Side-chain substitutions in a nanobody designed against a LysR family regulator

The target was a LysR family transcriptional regulator, or possibly one domain of it, with the sequence: MEHKLSLDEFDALEQVSTLKKGAKPSACVNRNAKRLSGIKLIAFRRDGGLELTDNGRQFLFIKQCLDGLRTLADGGSHSLPSAVAQFLARKSHIEAANEPGQWQITERGRESLAESASQA

The starting nanobody, numbered sequentially rather than by an antibody scheme, was: EVQLVESGGGLVQPGGSLRLSCAASGFYSWYLAMSWVRQAPGKGLEWVATIISKLGFTDYVDSVKGRFTISRDNAKKSLYLQMNSLRAEDTAVYYCAKPRGPQDEGDILYRGQGTLVTVSS

All structures and binding effects described here were predicted by computation, and none was measured.

The first step changed binder Arg100 to Gln in CDR3, and predicted binding was about the same. A salt bridge to target Asp54 gave way to a backbone hydrogen bond with target Gln58, while binder Tyr31 lost contact with target Phe59. The salt bridge therefore appeared dispensable. The starting design remained the baseline, the best design so far, from which each variant was made and against which it was judged.

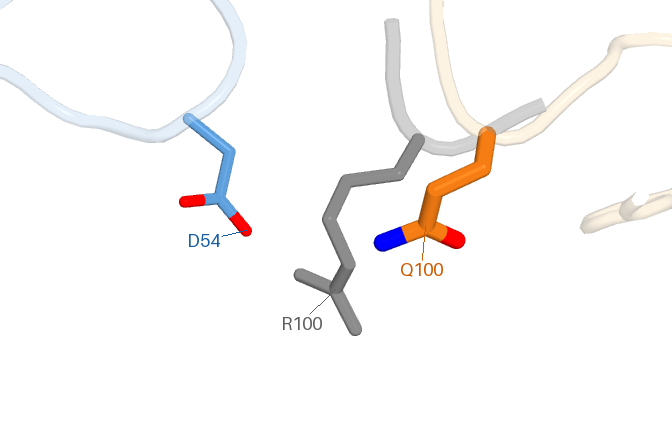
Arg100 to Gln beside target Asp54, with the old side chain in gray, the new one in orange and the target in blue. Each close-up shows one of several predicted models, with close polar atoms joined by dashes; the text goes by what most predictions agree on, which may be fewer bonds.

Changing Ser29 to Arg in CDR1 was predicted to be tolerated, without improving on the baseline. The serine had formed a hydrogen bond with target Asn55, whereas the arginine found no lasting partner. The binder shifted, bringing its Asp59 against target Lys91 and parting its Tyr31 from target Phe59.

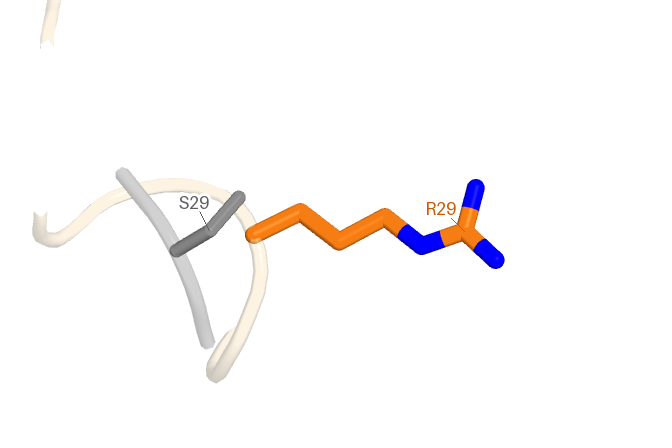
Ser29 to Arg, with the old binder superimposed on the new pose.

With the substitution of Ser53 to Pro in CDR2, predicted binding was far stronger. The serine had made no consistent contact, but the proline formed a backbone hydrogen bond with target Gln119. CDR1 also became more engaged: binder Phe27 settled against target Asn55, binder Trp30 met target Gln119, and binder Tyr31 gained a backbone hydrogen bond with target Gln58. Because proline restricts the backbone, it may have held CDR2 in a shape that seated both loops better. This variant became the baseline.

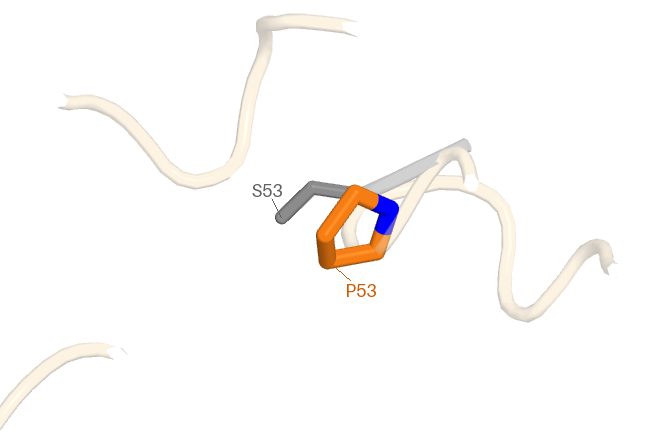
Ser53 to Pro in the binder's CDR2.

The next step, Trp30 to Thr in CDR1, was predicted to be advantageous and was carried forward. Threonine kept the hydrogen bond to target Glu2 but gave up the indole's packing against target Glu2 and Gln119. Around target Gln58, backbone hydrogen bonds with binder Ala33 and Arg100 replaced bonds with binder Tyr31 and Lys98, and binder Leu55 separated from target Phe87. A small polar residue may have satisfied the glutamate while leaving the loops room to settle.

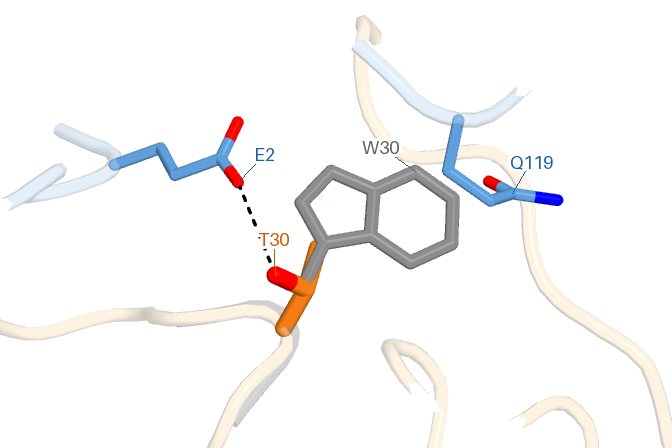
Trp30 to Thr, with target Glu2 and Gln119.

Changing Tyr31 to Trp in CDR1 left predicted binding essentially unchanged, and tyrosine was retained. It lay against Phe10, Phe59, Ile62 and Lys63, a largely hydrophobic patch on the target's helices. Tryptophan covered the same residues and also reached target Leu66, so the patch seemed to accept a larger ring without rewarding it.

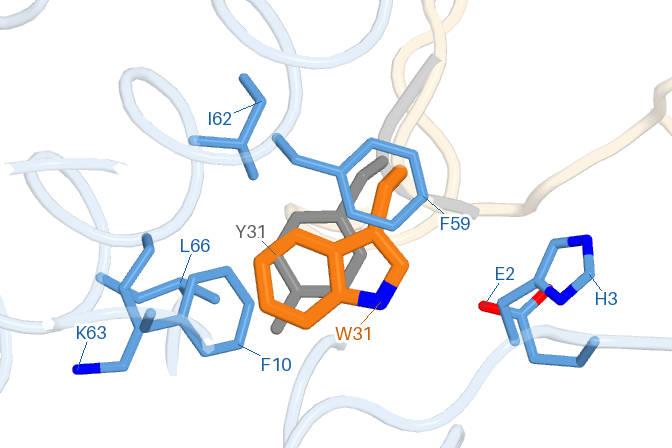
Tyr31 to Trp, with target Glu2, His3, Phe10, Phe59, Ile62, Lys63 and Leu66.

The substitution of Ser29 to Thr was predicted to be damaging and was not kept. In this baseline the serine rested against target Phe59, as did the threonine, and binder Lys54 even gained a backbone hydrogen bond with target Ser116. The contacts did not explain the decline.

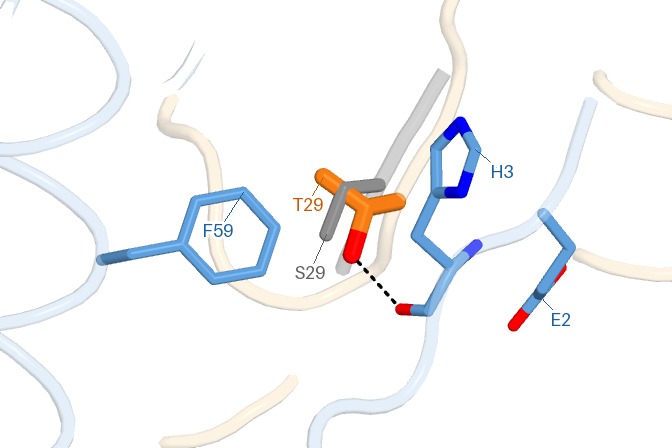
Ser29 to Thr, with target Glu2, His3 and Phe59.

In CDR3, changing Glu105 to Gln made no appreciable difference to predicted binding, and the baseline stood. The glutamate had formed a salt bridge with target Lys91, while the neutral amide made no persistent contact. Binder Asp59 also paired with that lysine, which may be why the charge could be spared.

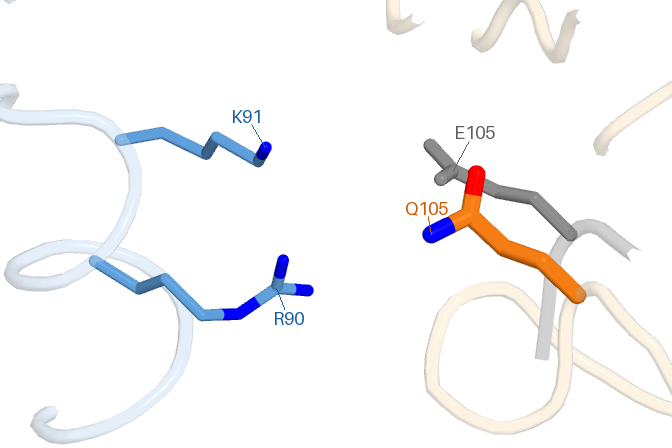
Glu105 to Gln, with target Arg90 and Lys91.

At the same position, Glu105 to Tyr was predicted to be tolerated but offered no advantage, so glutamate stayed. A hydrogen bond to target Lys91 replaced the salt bridge. Binder Lys54 added a backbone hydrogen bond with target Gln119, and binder Pro102 came against target Ile62. Together with the glutamine variant, this suggested that the position did not require an acid.

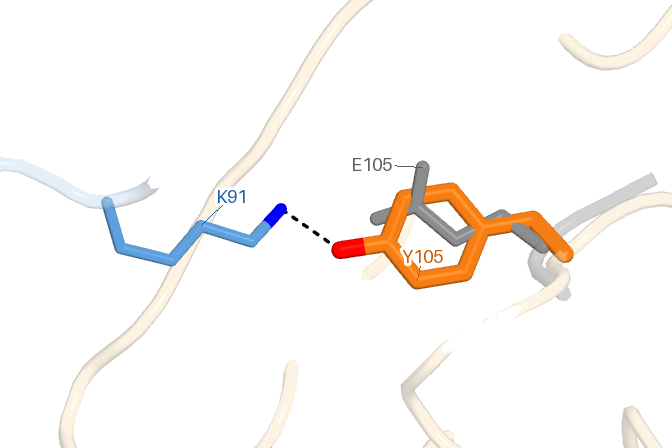
Glu105 to Tyr, with target Lys91.

After the substitution of Tyr28 to Trp in CDR1, predicted binding was level with the baseline, which was retained. The tyrosine's main chain had been hydrogen bonded to that of target His3, whereas the tryptophan only grazed target Met1, Glu2 and His3. A looser hold on this terminal loop apparently cost little.

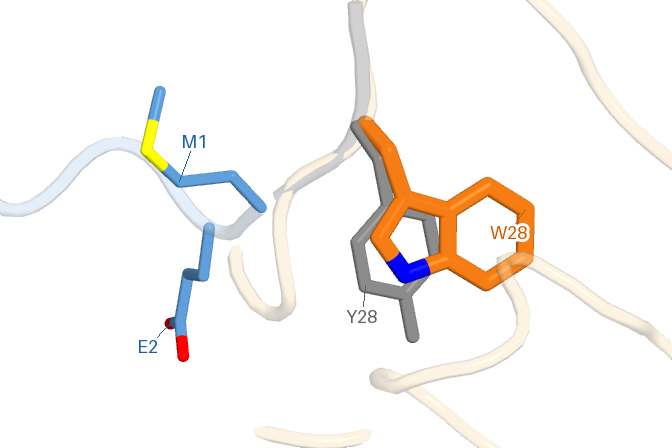
Tyr28 to Trp, with target Met1 and Glu2.

Changing Tyr31 to Leu made predicted binding far weaker, and the variant was discarded. Leucine maintained none of the tyrosine's contacts with target Phe10, Phe59, Ile62 and Lys63, and binder Lys54 also came away from target Ile62. Since tryptophan had been tolerated, hydrophobicity alone seemed insufficient. The patch probably called for the reach and broad face of an aromatic ring.

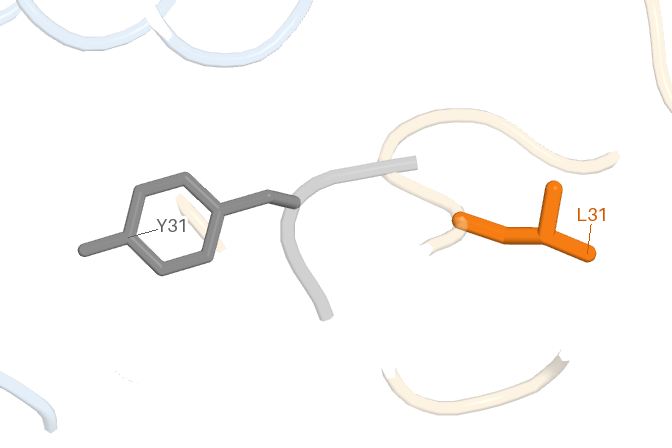
Tyr31 to Leu, with the old binder superimposed on the new pose.

The step from Gly101 to Asn in CDR3 was predicted to be neutral and was not carried forward. Both residues merely brushed target Gln58, although binder Gln103 gained a backbone hydrogen bond with target Arg90. There appeared to be room for a side chain here, but little for asparagine to do.

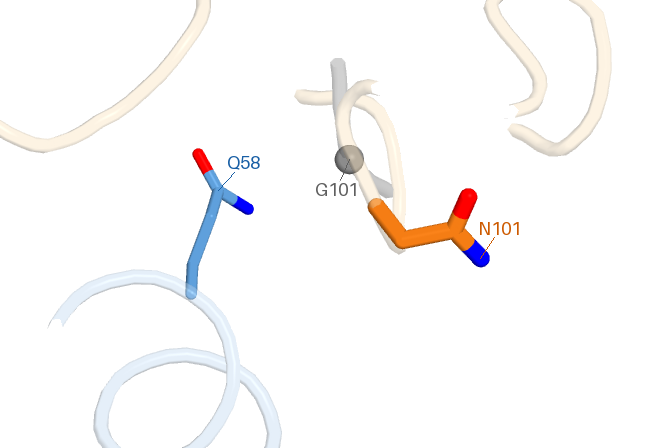
Gly101 to Asn, with target Gln58.

With Ser29 to Ile, predicted binding was weaker, and serine was kept. Isoleucine lost the contact with target Phe59, and nearby binder Tyr31 no longer lay against target Lys63. Isoleucine and threonine both branch at the beta carbon, which may have suited this part of CDR1 poorly. The tolerated arginine lacks that branch, though it was tried on an earlier baseline.

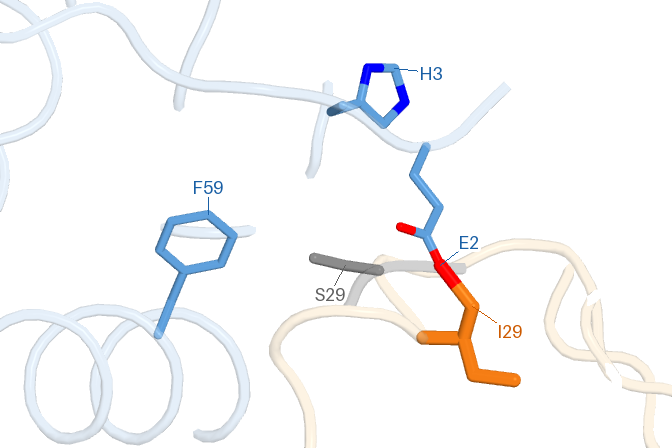
Ser29 to Ile, with target Glu2, His3 and Phe59.

The substitution of Leu32 to Pro in CDR1 was predicted to be severely damaging and was rejected. Leucine had spanned Asn55, Gln58 and Phe59 along a target helix, and proline kept only Asn55 and Gln58. The binder moved, with its Ser29 losing target Phe59 and its Tyr31 losing target Phe10 and Phe59. New links to target Arg90, a backbone hydrogen bond from binder Gln103 and a salt bridge from binder Glu105, did not compensate. Proline probably distorted the loop that presented Tyr31.

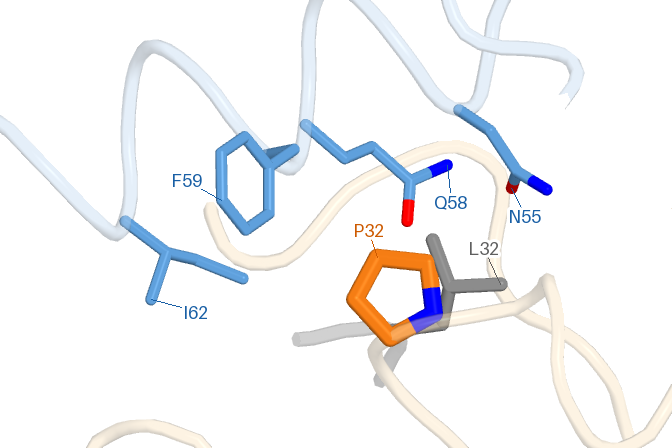
Leu32 to Pro, with target Asn55, Gln58, Phe59 and Ile62.

In CDR2, Lys54 to Gly gave weaker predicted binding, leaving the baseline in place. The lysine had lain against target Ile62 and Leu66, whereas glycine made only glancing contact with target Leu66, Ser116 and Gln119. Binder Leu55 regained target Phe87, but this was not enough. Given its nonpolar partners, the lysine probably contributed through its hydrocarbon stem, and glycine may also have loosened the loop.

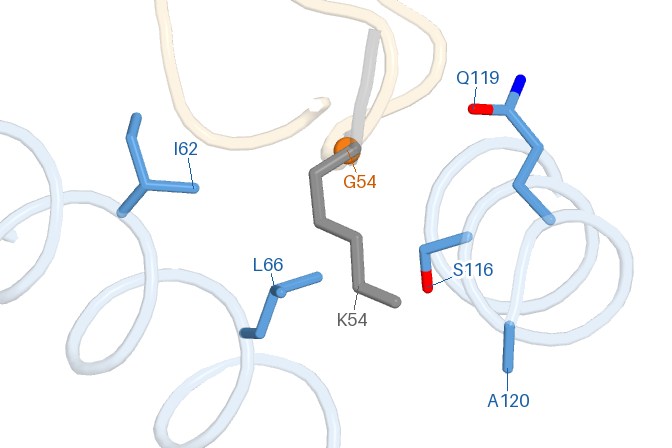
Lys54 to Gly, with target Ile62, Leu66, Ser116, Gln119 and Ala120.

Changing Phe57 to Ile in CDR2 made predicted binding stronger, and this variant became the baseline. The phenylalanine had touched target Phe87, Leu88, Lys91 and His93. Isoleucine retained only Lys91 and His93, while binder Leu55 gained packing against target Ser112. The smaller side chain may have let CDR2 fit more comfortably, since its own contacts did not account for the gain.

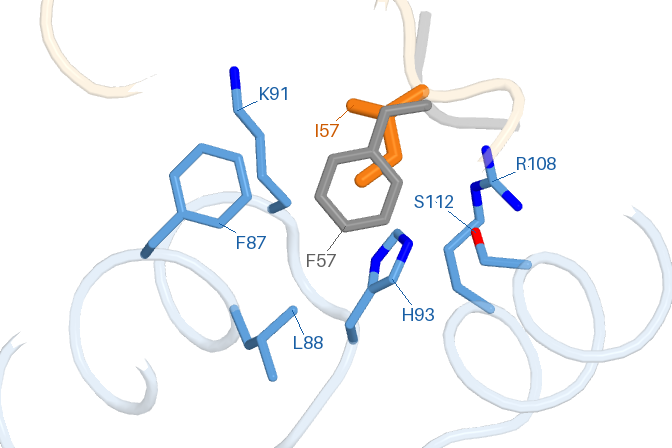
Phe57 to Ile, with target Phe87, Leu88, Lys91, His93, Arg108 and Ser112.

The nearby substitution of Asp59 to Leu was predicted to be damaging, so the binder kept its aspartate. The salt bridge to target Lys91 was reduced to nonpolar contact. CDR2 also rearranged: its Leu55 left target Ser112 for target Cys65 and Phe87, and its Ile57 gained the contact with target Phe87 that its Ile52 lost. This charge pair seemed to matter more than the one made by binder Glu105.

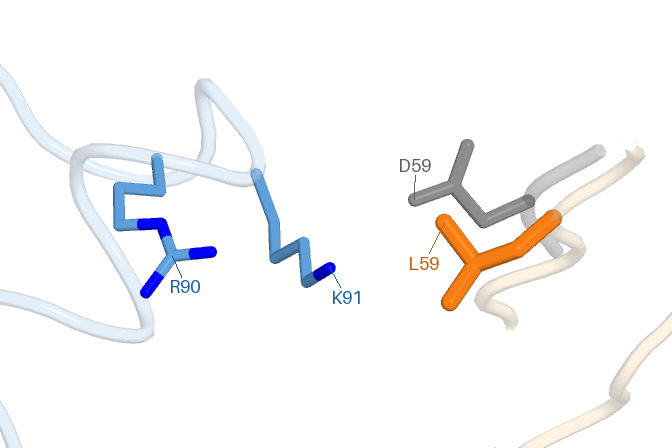
Asp59 to Leu, with target Arg90 and Lys91.

When Leu32 to Pro was applied to the baseline containing Ile57, predicted binding was far weaker, and leucine was retained. This time proline touched target Phe59 and Ile62 but lost target Asn55 and Gln58. Binder Tyr28 and Thr30 lost their hydrogen bonds to target His3 and Glu2, respectively, and binder Tyr31 parted from target Lys63. In both backgrounds the losses spread along CDR1, consistent with a disturbed backbone.

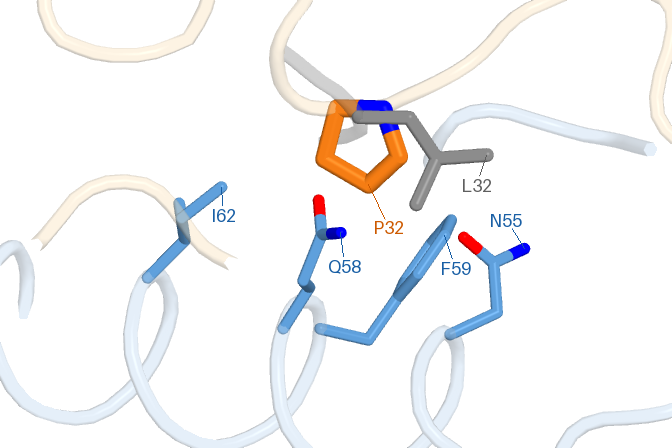
Leu32 to Pro in the Ile57 background, with target Asn55, Gln58, Phe59 and Ile62.

The best design overall combined Ser53 to Pro, Trp30 to Thr and Phe57 to Ile. Its predicted binding was far stronger than that of the start, and its interface was modelled with confidence. Its sequence was: EVQLVESGGGLVQPGGSLRLSCAASGFYSTYLAMSWVRQAPGKGLEWVATIIPKLGITDYVDSVKGRFTISRDNAKKSLYLQMNSLRAEDTAVYYCAKPRGPQDEGDILYRGQGTLVTVSS

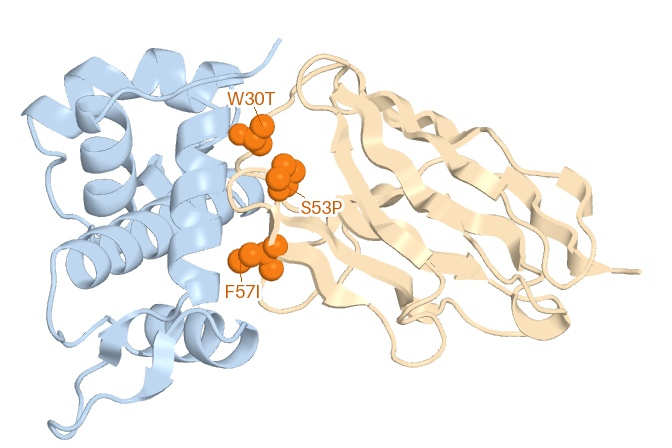
The whole final complex, with the target in pale blue, the binder in pale orange and the substituted side chains as orange spheres.

Taken together, the predictions favored a binder whose CDR1 and CDR2 covered the helical surface around target Phe59, Ile62 and Leu66. In CDR1 they favored tyrosine or tryptophan at position 31, leucine at 32, serine at 29 and a small polar threonine at 30. In CDR2 they favored proline at 53, a side chain with a hydrocarbon stem at 54, isoleucine over phenylalanine at 57, and an acid at 59 facing target Lys91. Binder Phe27, Ile52, Leu55 and Pro102 supplied further packing, and backbone hydrogen bonds tied binder Ala33, Pro99 and Arg100 to target Gln58, although these contributions were not tested separately.

Binder positions 28, 100, 101 and 105 accepted the substitutions tried, without predicted gain. The predictions argued against leucine at 31, proline at 32, beta-branched residues at 29, glycine at 54 and a hydrophobic replacement for the acid at 59.